# Fitting a minibinder to a Hint domain protein

The starting design is a 92-residue minibinder that lies against the surface loops of a Hedgehog/Intein (Hint) domain-containing protein from Salinarimonas soli. All structures and binding effects here are computed, not measured, and may be mistaken.

Target: MAPVPALPDLRALPLMDSLLPGHALHLITDGASWPHLCPGEFAVIDTADRVPAVGELFVIEWSSGRREVVETYLLRRSPRADGSIPWAVAPFNRPRSLAELAEWREAGRPMVTSEGPFRPERLSEKLVGRVAGIFAPAFDPSLKRVGPEAE

Starting design: MKKLSKKELKKLIQEFLDEYADDGEQPAIEFDYNDDGSVTAYFNGREIEFYPNNDEDIKELLKVIGEAYEPKSAKRLKKKLKKLFKKIKKKI

Predicted starting complex, target first:
Amino acid sequence: MAPVPALPDLRALPLMDSLLPGHALHLITDGASWPHLCPGEFAVIDTADRVPAVGELFVIEWSSGRREVVETYLLRRSPRADGSIPWAVAPFNRPRSLAELAEWREAGRPMVTSEGPFRPERLSEKLVGRVAGIFAPAFDPSLKRVGPEAE
Amino acid sequence: MKKLSKKELKKLIQEFLDEYADDGEQPAIEFDYNDDGSVTAYFNGREIEFYPNNDEDIKELLKVIGEAYEPKSAKRLKKKLKKLFKKIKKKI
Repeated sequence: MAPVPALPDLRALPLMDSLLPGHALHLITDGASWPHLCPGEFAVIDTADRVPAVGELFVIEWSSGRREVVETYLLRRSPRADGSIPWAVAPFNRPRSLAELAEWREAGRPMVTSEGPFRPERLSEKLVGRVAGIFAPAFDPSLKRVGPEAE
Repeated sequence: MKKLSKKELKKLIQEFLDEYADDGEQPAIEFDYNDDGSVTAYFNGREIEFYPNNDEDIKELLKVIGEAYEPKSAKRLKKKLKKLFKKIKKKI
């Protein structure tokens, strides 16, 4: 099955009602991954999948021990001397153009930091795992699920 | 004053990117190289064009970086960029 693009359709992450072996939970506490992940939700993390992929969401652990959800992407304008293209990470919820940056600043929103450059193996060492979905256990069948098919 | 070729300038900046860090715990920055010898820096959704041998352009670039990032993050990037631009000026 082809992966859903992270941007154009705003396809929600799958709702997952159980936790598979090798998966972990990560509590979302801010808007940095909106609209894919909202505060109060638990991201399901596939800890076996730590290879960066363009436009995908991962939990990263910094040297400080702090964890956050980031989008992994390539710095295509800045190849290294050997021709390889380094990786970077940033919150998914960020301005993506000069026009959006201007709107962001005018609204008084805090500036977003991109971190990098990484060689892929160095980035993989920091990745906890890929965001595979949103944990939504089925405690009551009448509960509305948060996601792409919210009723 | 001397003028580095676009190829020489690109090589120096690529060497900087190789030395900058492989650990990635600093602000990301990208560069495009213009035919007139200027460079366009891209960072945090901003772009700024500068001439690497122009002290006022460099001062403005470092100021904008300081405004774009948290002070701790900006300090590390600015320190490394100052070293890069000193190296470039030695070649001019």

In the binder's first helix, D18 and D22 form salt bridges with target R80, and D22 also reaches target R119. In the following loop, G24, Q26 and A28 make backbone hydrogen bonds with target S114 to G116. The first strand runs past target L75 to S78, and binder R46, in the third strand, rests on target L101.

Mutations are always in the binder. Each design is compared with its parent, the best design so far.

## The first helix and the loop after it

What happens when the loop takes Q26K and A28K?

Result: The design is predicted to bind much worse. The parent's Q26 and A28 bond to the target backbone, with A28 tucked against target L75, S114 and G116. The variant has no reliable placement. A lysine may be too long for the alanine's space, though either mutation could be responsible.

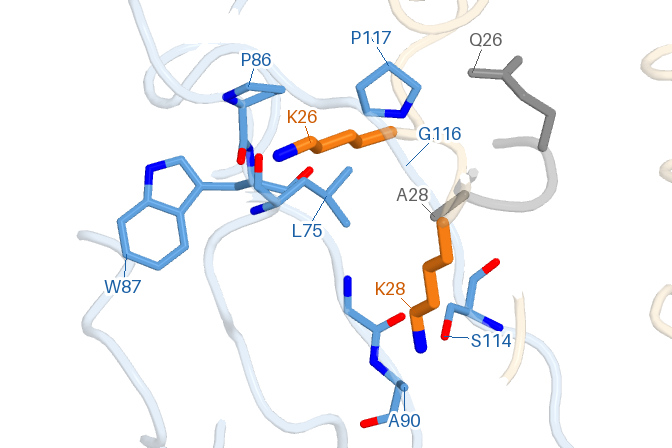
A28K and Q26K, laid onto the parent's pose near target L75, S114 and G116, with old side chains gray, new ones orange and target residues blue. Only one of the repeated predictions is pictured each time, with dashes for its possible hydrogen bonds; the text goes by what most predictions agree on, which may be fewer bonds.

What does Q26N do alone?

Result: It is predicted to be harmless, with no real gain. Asparagine keeps the hydrogen bonds to target E115 and G116, probably because they use the binder's backbone. Binder G24 loses its bond to target G116 at no apparent cost. The parent stays.

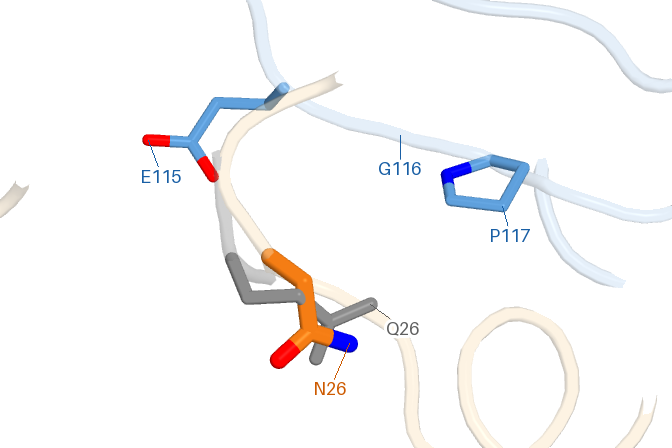
Q26N beside target E115, G116 and P117.

How does the design fare with E25T and I29S?

Result: It is expected to be a much weaker binder. E25 packs on target W62, hydrogen-bonds to S63 and forms a salt bridge with K126, while binder I29 only grazes target S78. The model cannot place the variant with confidence. Short, neutral threonine probably cannot replace the glutamate, and serine might also loosen the binder's fold.

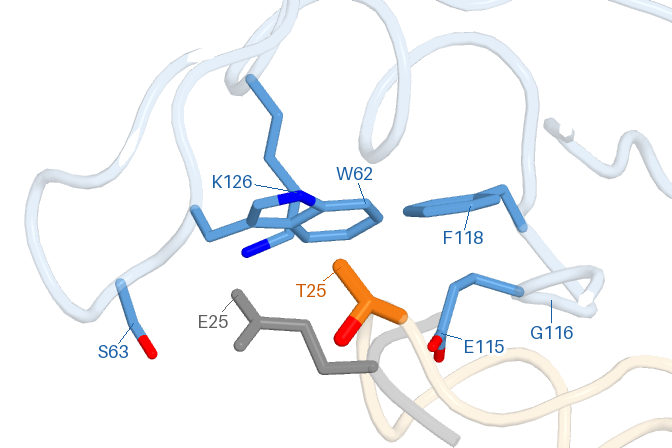
E25T, laid onto the parent's pose near target W62, S63 and K126.

What about D22E with P27K?

Result: The pair is predicted to be very harmful. In the parent, D22 bridges two target arginines and P27 rests on target T113; the new contacts are uncertain. Glutamate keeps the charge but changes its reach, and losing proline may let the loop move too freely.

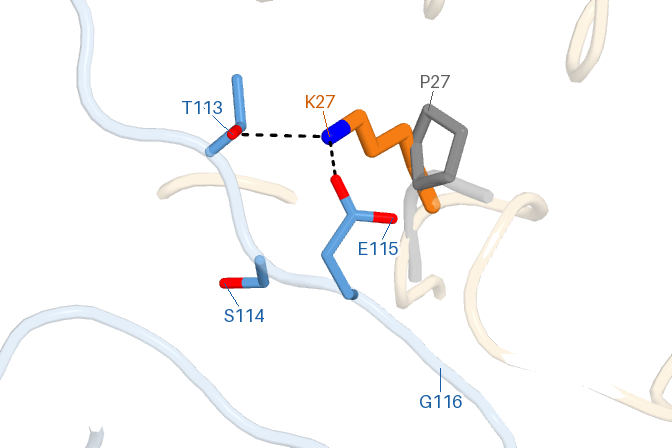
P27K beside target T113 to G116.

Suppose the mutations are D22W, D23L, Q26Y and A28V. What follows?

Result: This design is less likely to bind, by the model, which finds no dependable pose. Tryptophan cannot make D22's salt bridges, and binder D23 only brushed target F118 and K126. Larger side chains at 26 and 28 may also crowd the loop's backbone bonds.

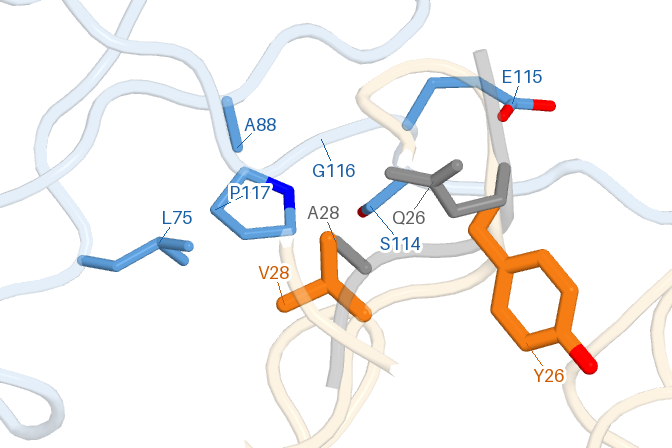
A28V and Q26Y near target L75 and S114 to P117.

## The first helix and the binder's sheet

What is the effect of Q14L, A21D, Q26N and E47V?

Result: The design is predicted to bind worse, and its placement is unclear. Leucine lacks the amide with which Q14 can bond to the backbone of target P79. Aspartate puts a charge where binder A21 lightly touched target R80 and P117, and binder E47 had only faint contact with target L98. Q26N was harmless alone, so suspicion falls on the other three.

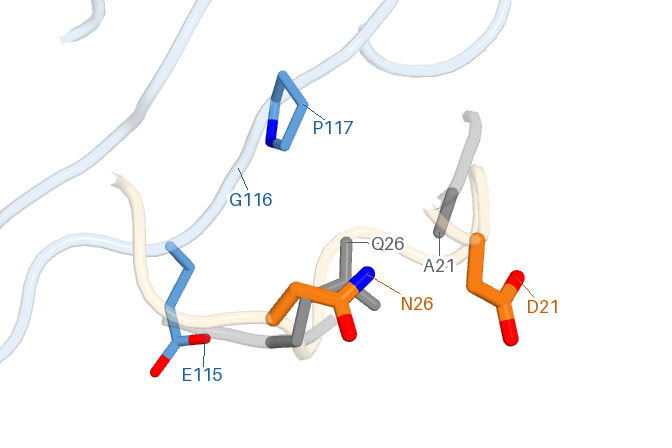
Q26N and A21D near target E115, G116 and P117.

How do the conservative mutations D18N and Y69F compare with the parent?

Result: A weaker binder is expected. D18 pairs with target R80 and bonds to the backbone of A81, while binder Y69 packs on target T113. With no trustworthy new pose, the lost charge is a plausible cause, but so is the lost hydroxyl.

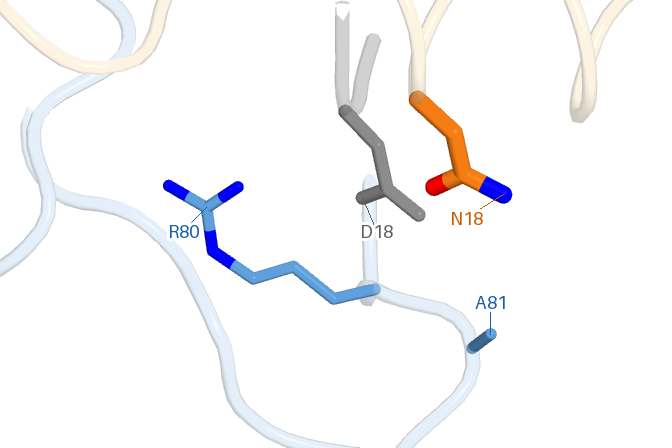
D18N beside target R80 and A81.

What do D18G, D22Y, F31K and E47K do together?

Result: They are predicted to be very harmful, leaving no convincing pose. Both acids that paired with target R80 are gone, and two lysines are added to a binder facing several arginines. Binder F31 bonds to target S78 through its backbone, so replacing its ring may matter more to the fold.

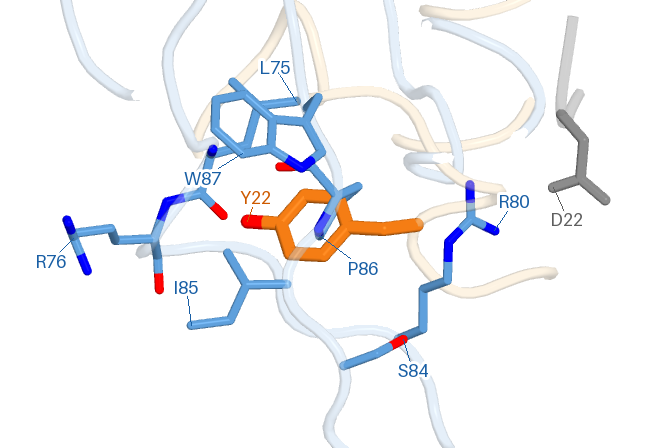
D22Y, laid onto the parent's pose near target R76, R80 and P86.

What changes with R46F and E70P?

Result: The design is predicted to bind better and becomes the parent. R46 packed on target L101 but held a positive charge near target R105. Phenylalanine removes that charge and spreads over target P95, R96, S97 and L101. Binder P70 packs on target T113, where the glutamate had no lasting contact. Both mutations plausibly help, even though binder D18 loses its salt bridge with target R80.

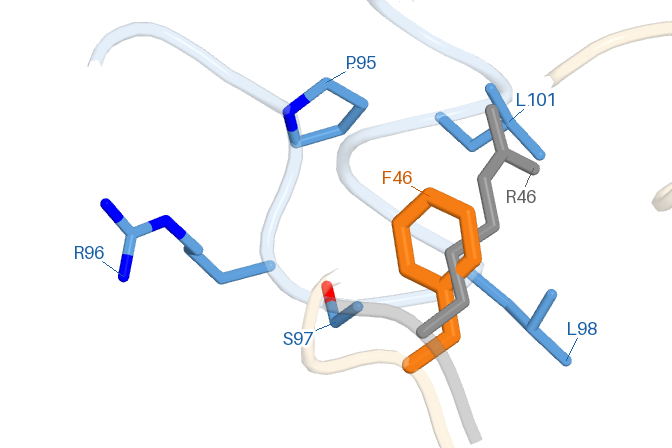
R46F near target P95 to L98 and L101, with the old binder laid onto the new pose.

And E47P, next to the phenylalanine?

Result: It is predicted to be helpful and is carried forward. The glutamate had no lasting target contact, and proline only grazes target L98. Binder N44 and F46 even lose some packing, so the contacts do not explain the gain.

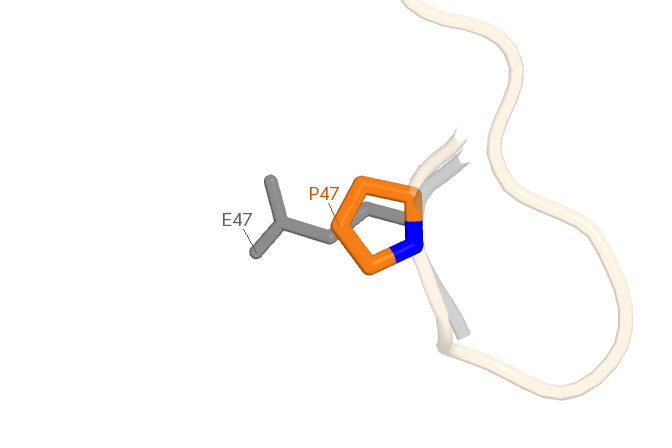
E47P, with no target residue close enough to be drawn.

## The helices and loops flanking the sheet

What comes of A21M, Q26N, G66D and A68L?

Result: This design is expected to be a stronger binder and is the new parent. A21 hardly reached target P117, whereas methionine packs on it and on target R80 and R119, whose long side chains offer nonpolar surface. That may be the main gain, though it is not tested alone. Binder N26 keeps the bond to target G116, D66 makes no lasting contact, and L68 touches the target only lightly. Binder D18 regains its salt bridge with target R80 as D22 loses its own.

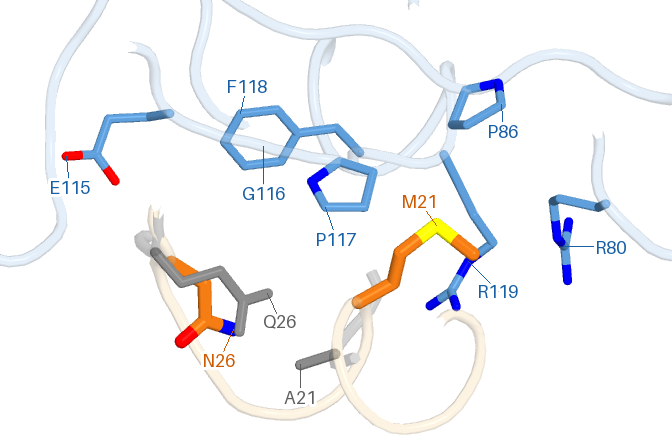
Q26N and A21M near target R80, G116, P117 and R119.

How does the binder respond to Y42M, F46I, L68S and P70D?

Result: It is much less likely to bind, by the model. Y42 packed on and hydrogen-bonded to target R77, which methionine scarcely reaches, and binder D18 loses its salt bridge. These losses may contribute. Isoleucine still covers the phenylalanine's patch, and positions 68 and 70 remain light contacts, so no single cause stands out.

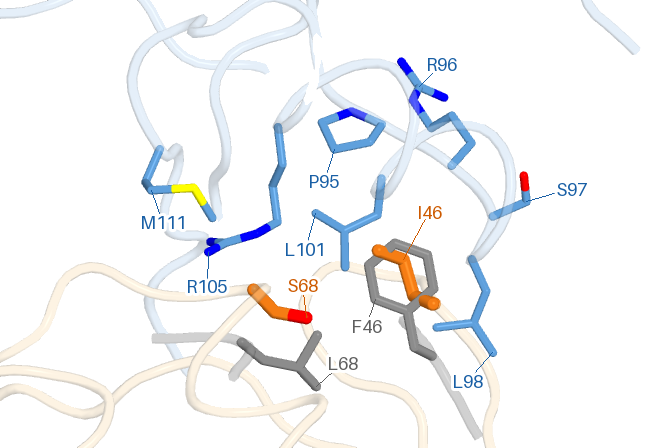
F46I and L68S near target P95 to L98, L101, R105 and M111.

What about I29V and K80H?

Result: They are predicted to be harmless but no improvement, so the parent stays. Valine, like isoleucine, only brushes target L75 and S78. Binder position 80 has no lasting target contact with either side chain.

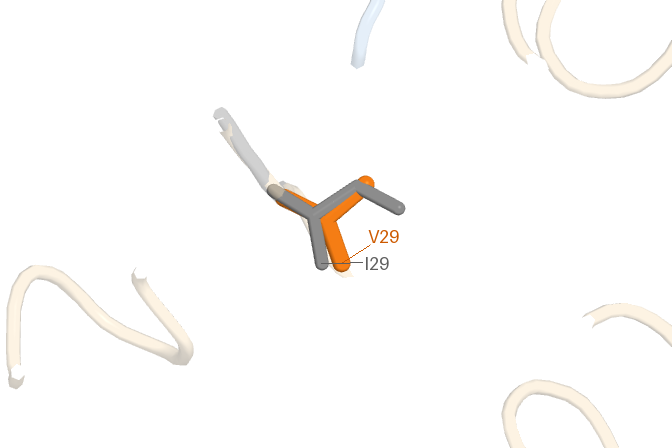
I29V, with no target residue close enough to be drawn.

Where do Q14R, P27L, N44A and E67Q lead?

Result: The design is predicted to bind much worse. Binder position 14 loses its bond to target P79, 27 leaves target T113, and 44 gives up its bonds to target V112 and S114 for one to R94. Binder E25 also lets go of target S63. Q67 keeps its backbone bond to target R105 and adds packing, which apparently cannot offset the losses.

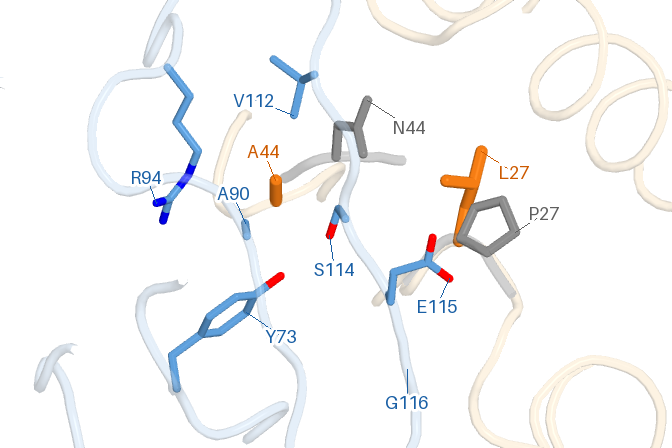
N44A and P27L near target R94, V112 and S114 to G116.

What is the effect of P27H with L68Y?

Result: A much weaker binder is expected. Tyrosine packs on target L101 more closely than leucine did, but histidine gives up the proline's contact with target T113. Binder E25 and A28 lose some packing, and D18 loses its salt bridge. A shifted loop is a plausible cause, although the two mutations are not separated.

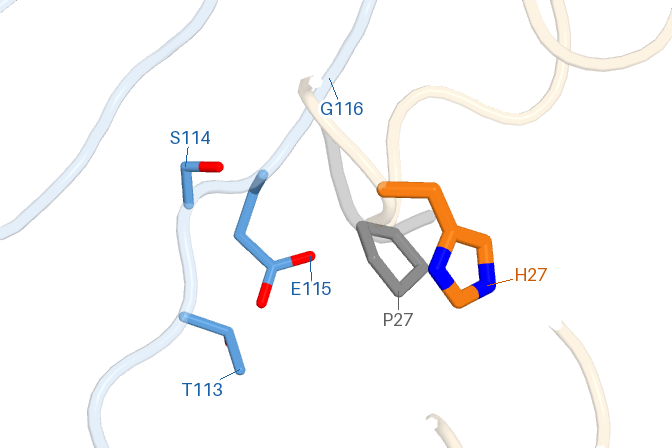
P27H beside target T113 to G116.

## The whole interface

The best design carries A21M, Q26N, R46F, E47P, G66D, A68L and E70P. It is predicted to bind much better than the start, with a confidently modelled interface.

Final design: MKKLSKKELKKLIQEFLDEYMDDGENPAIEFDYNDDGSVTAYFNGFPIEFYPNNDEDIKELLKVIDELYPPKSAKRLKKKLKKLFKKIKKKI

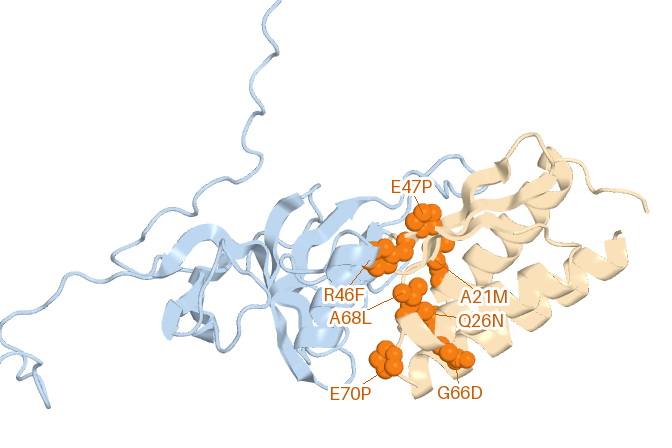
The final complex, with the target pale blue, the binder pale orange and side chains that differ from the start as orange spheres.

The predictions favor a binder loop that lies close along target S114 to G116, with glutamine or asparagine at 26, proline at 27 and alanine at 28. They favor acids at binder 18, 22, 25 and 30, facing target R80, R119, K126 and R77 respectively. Binder Q14, Y42 and N44 add hydrogen bonds.

Nonpolar packing appears useful at binder 21, with methionine against target P117, and at 46, with phenylalanine against target P95 to L101. Proline at binder 47 is the only predicted gain shown in isolation.

The predictions argue against replacing binder P27, enlarging A28, removing the acids at 18, 22 and 25, or putting positive charge near the target's arginines. These warnings come from combined mutations, so each is an inference.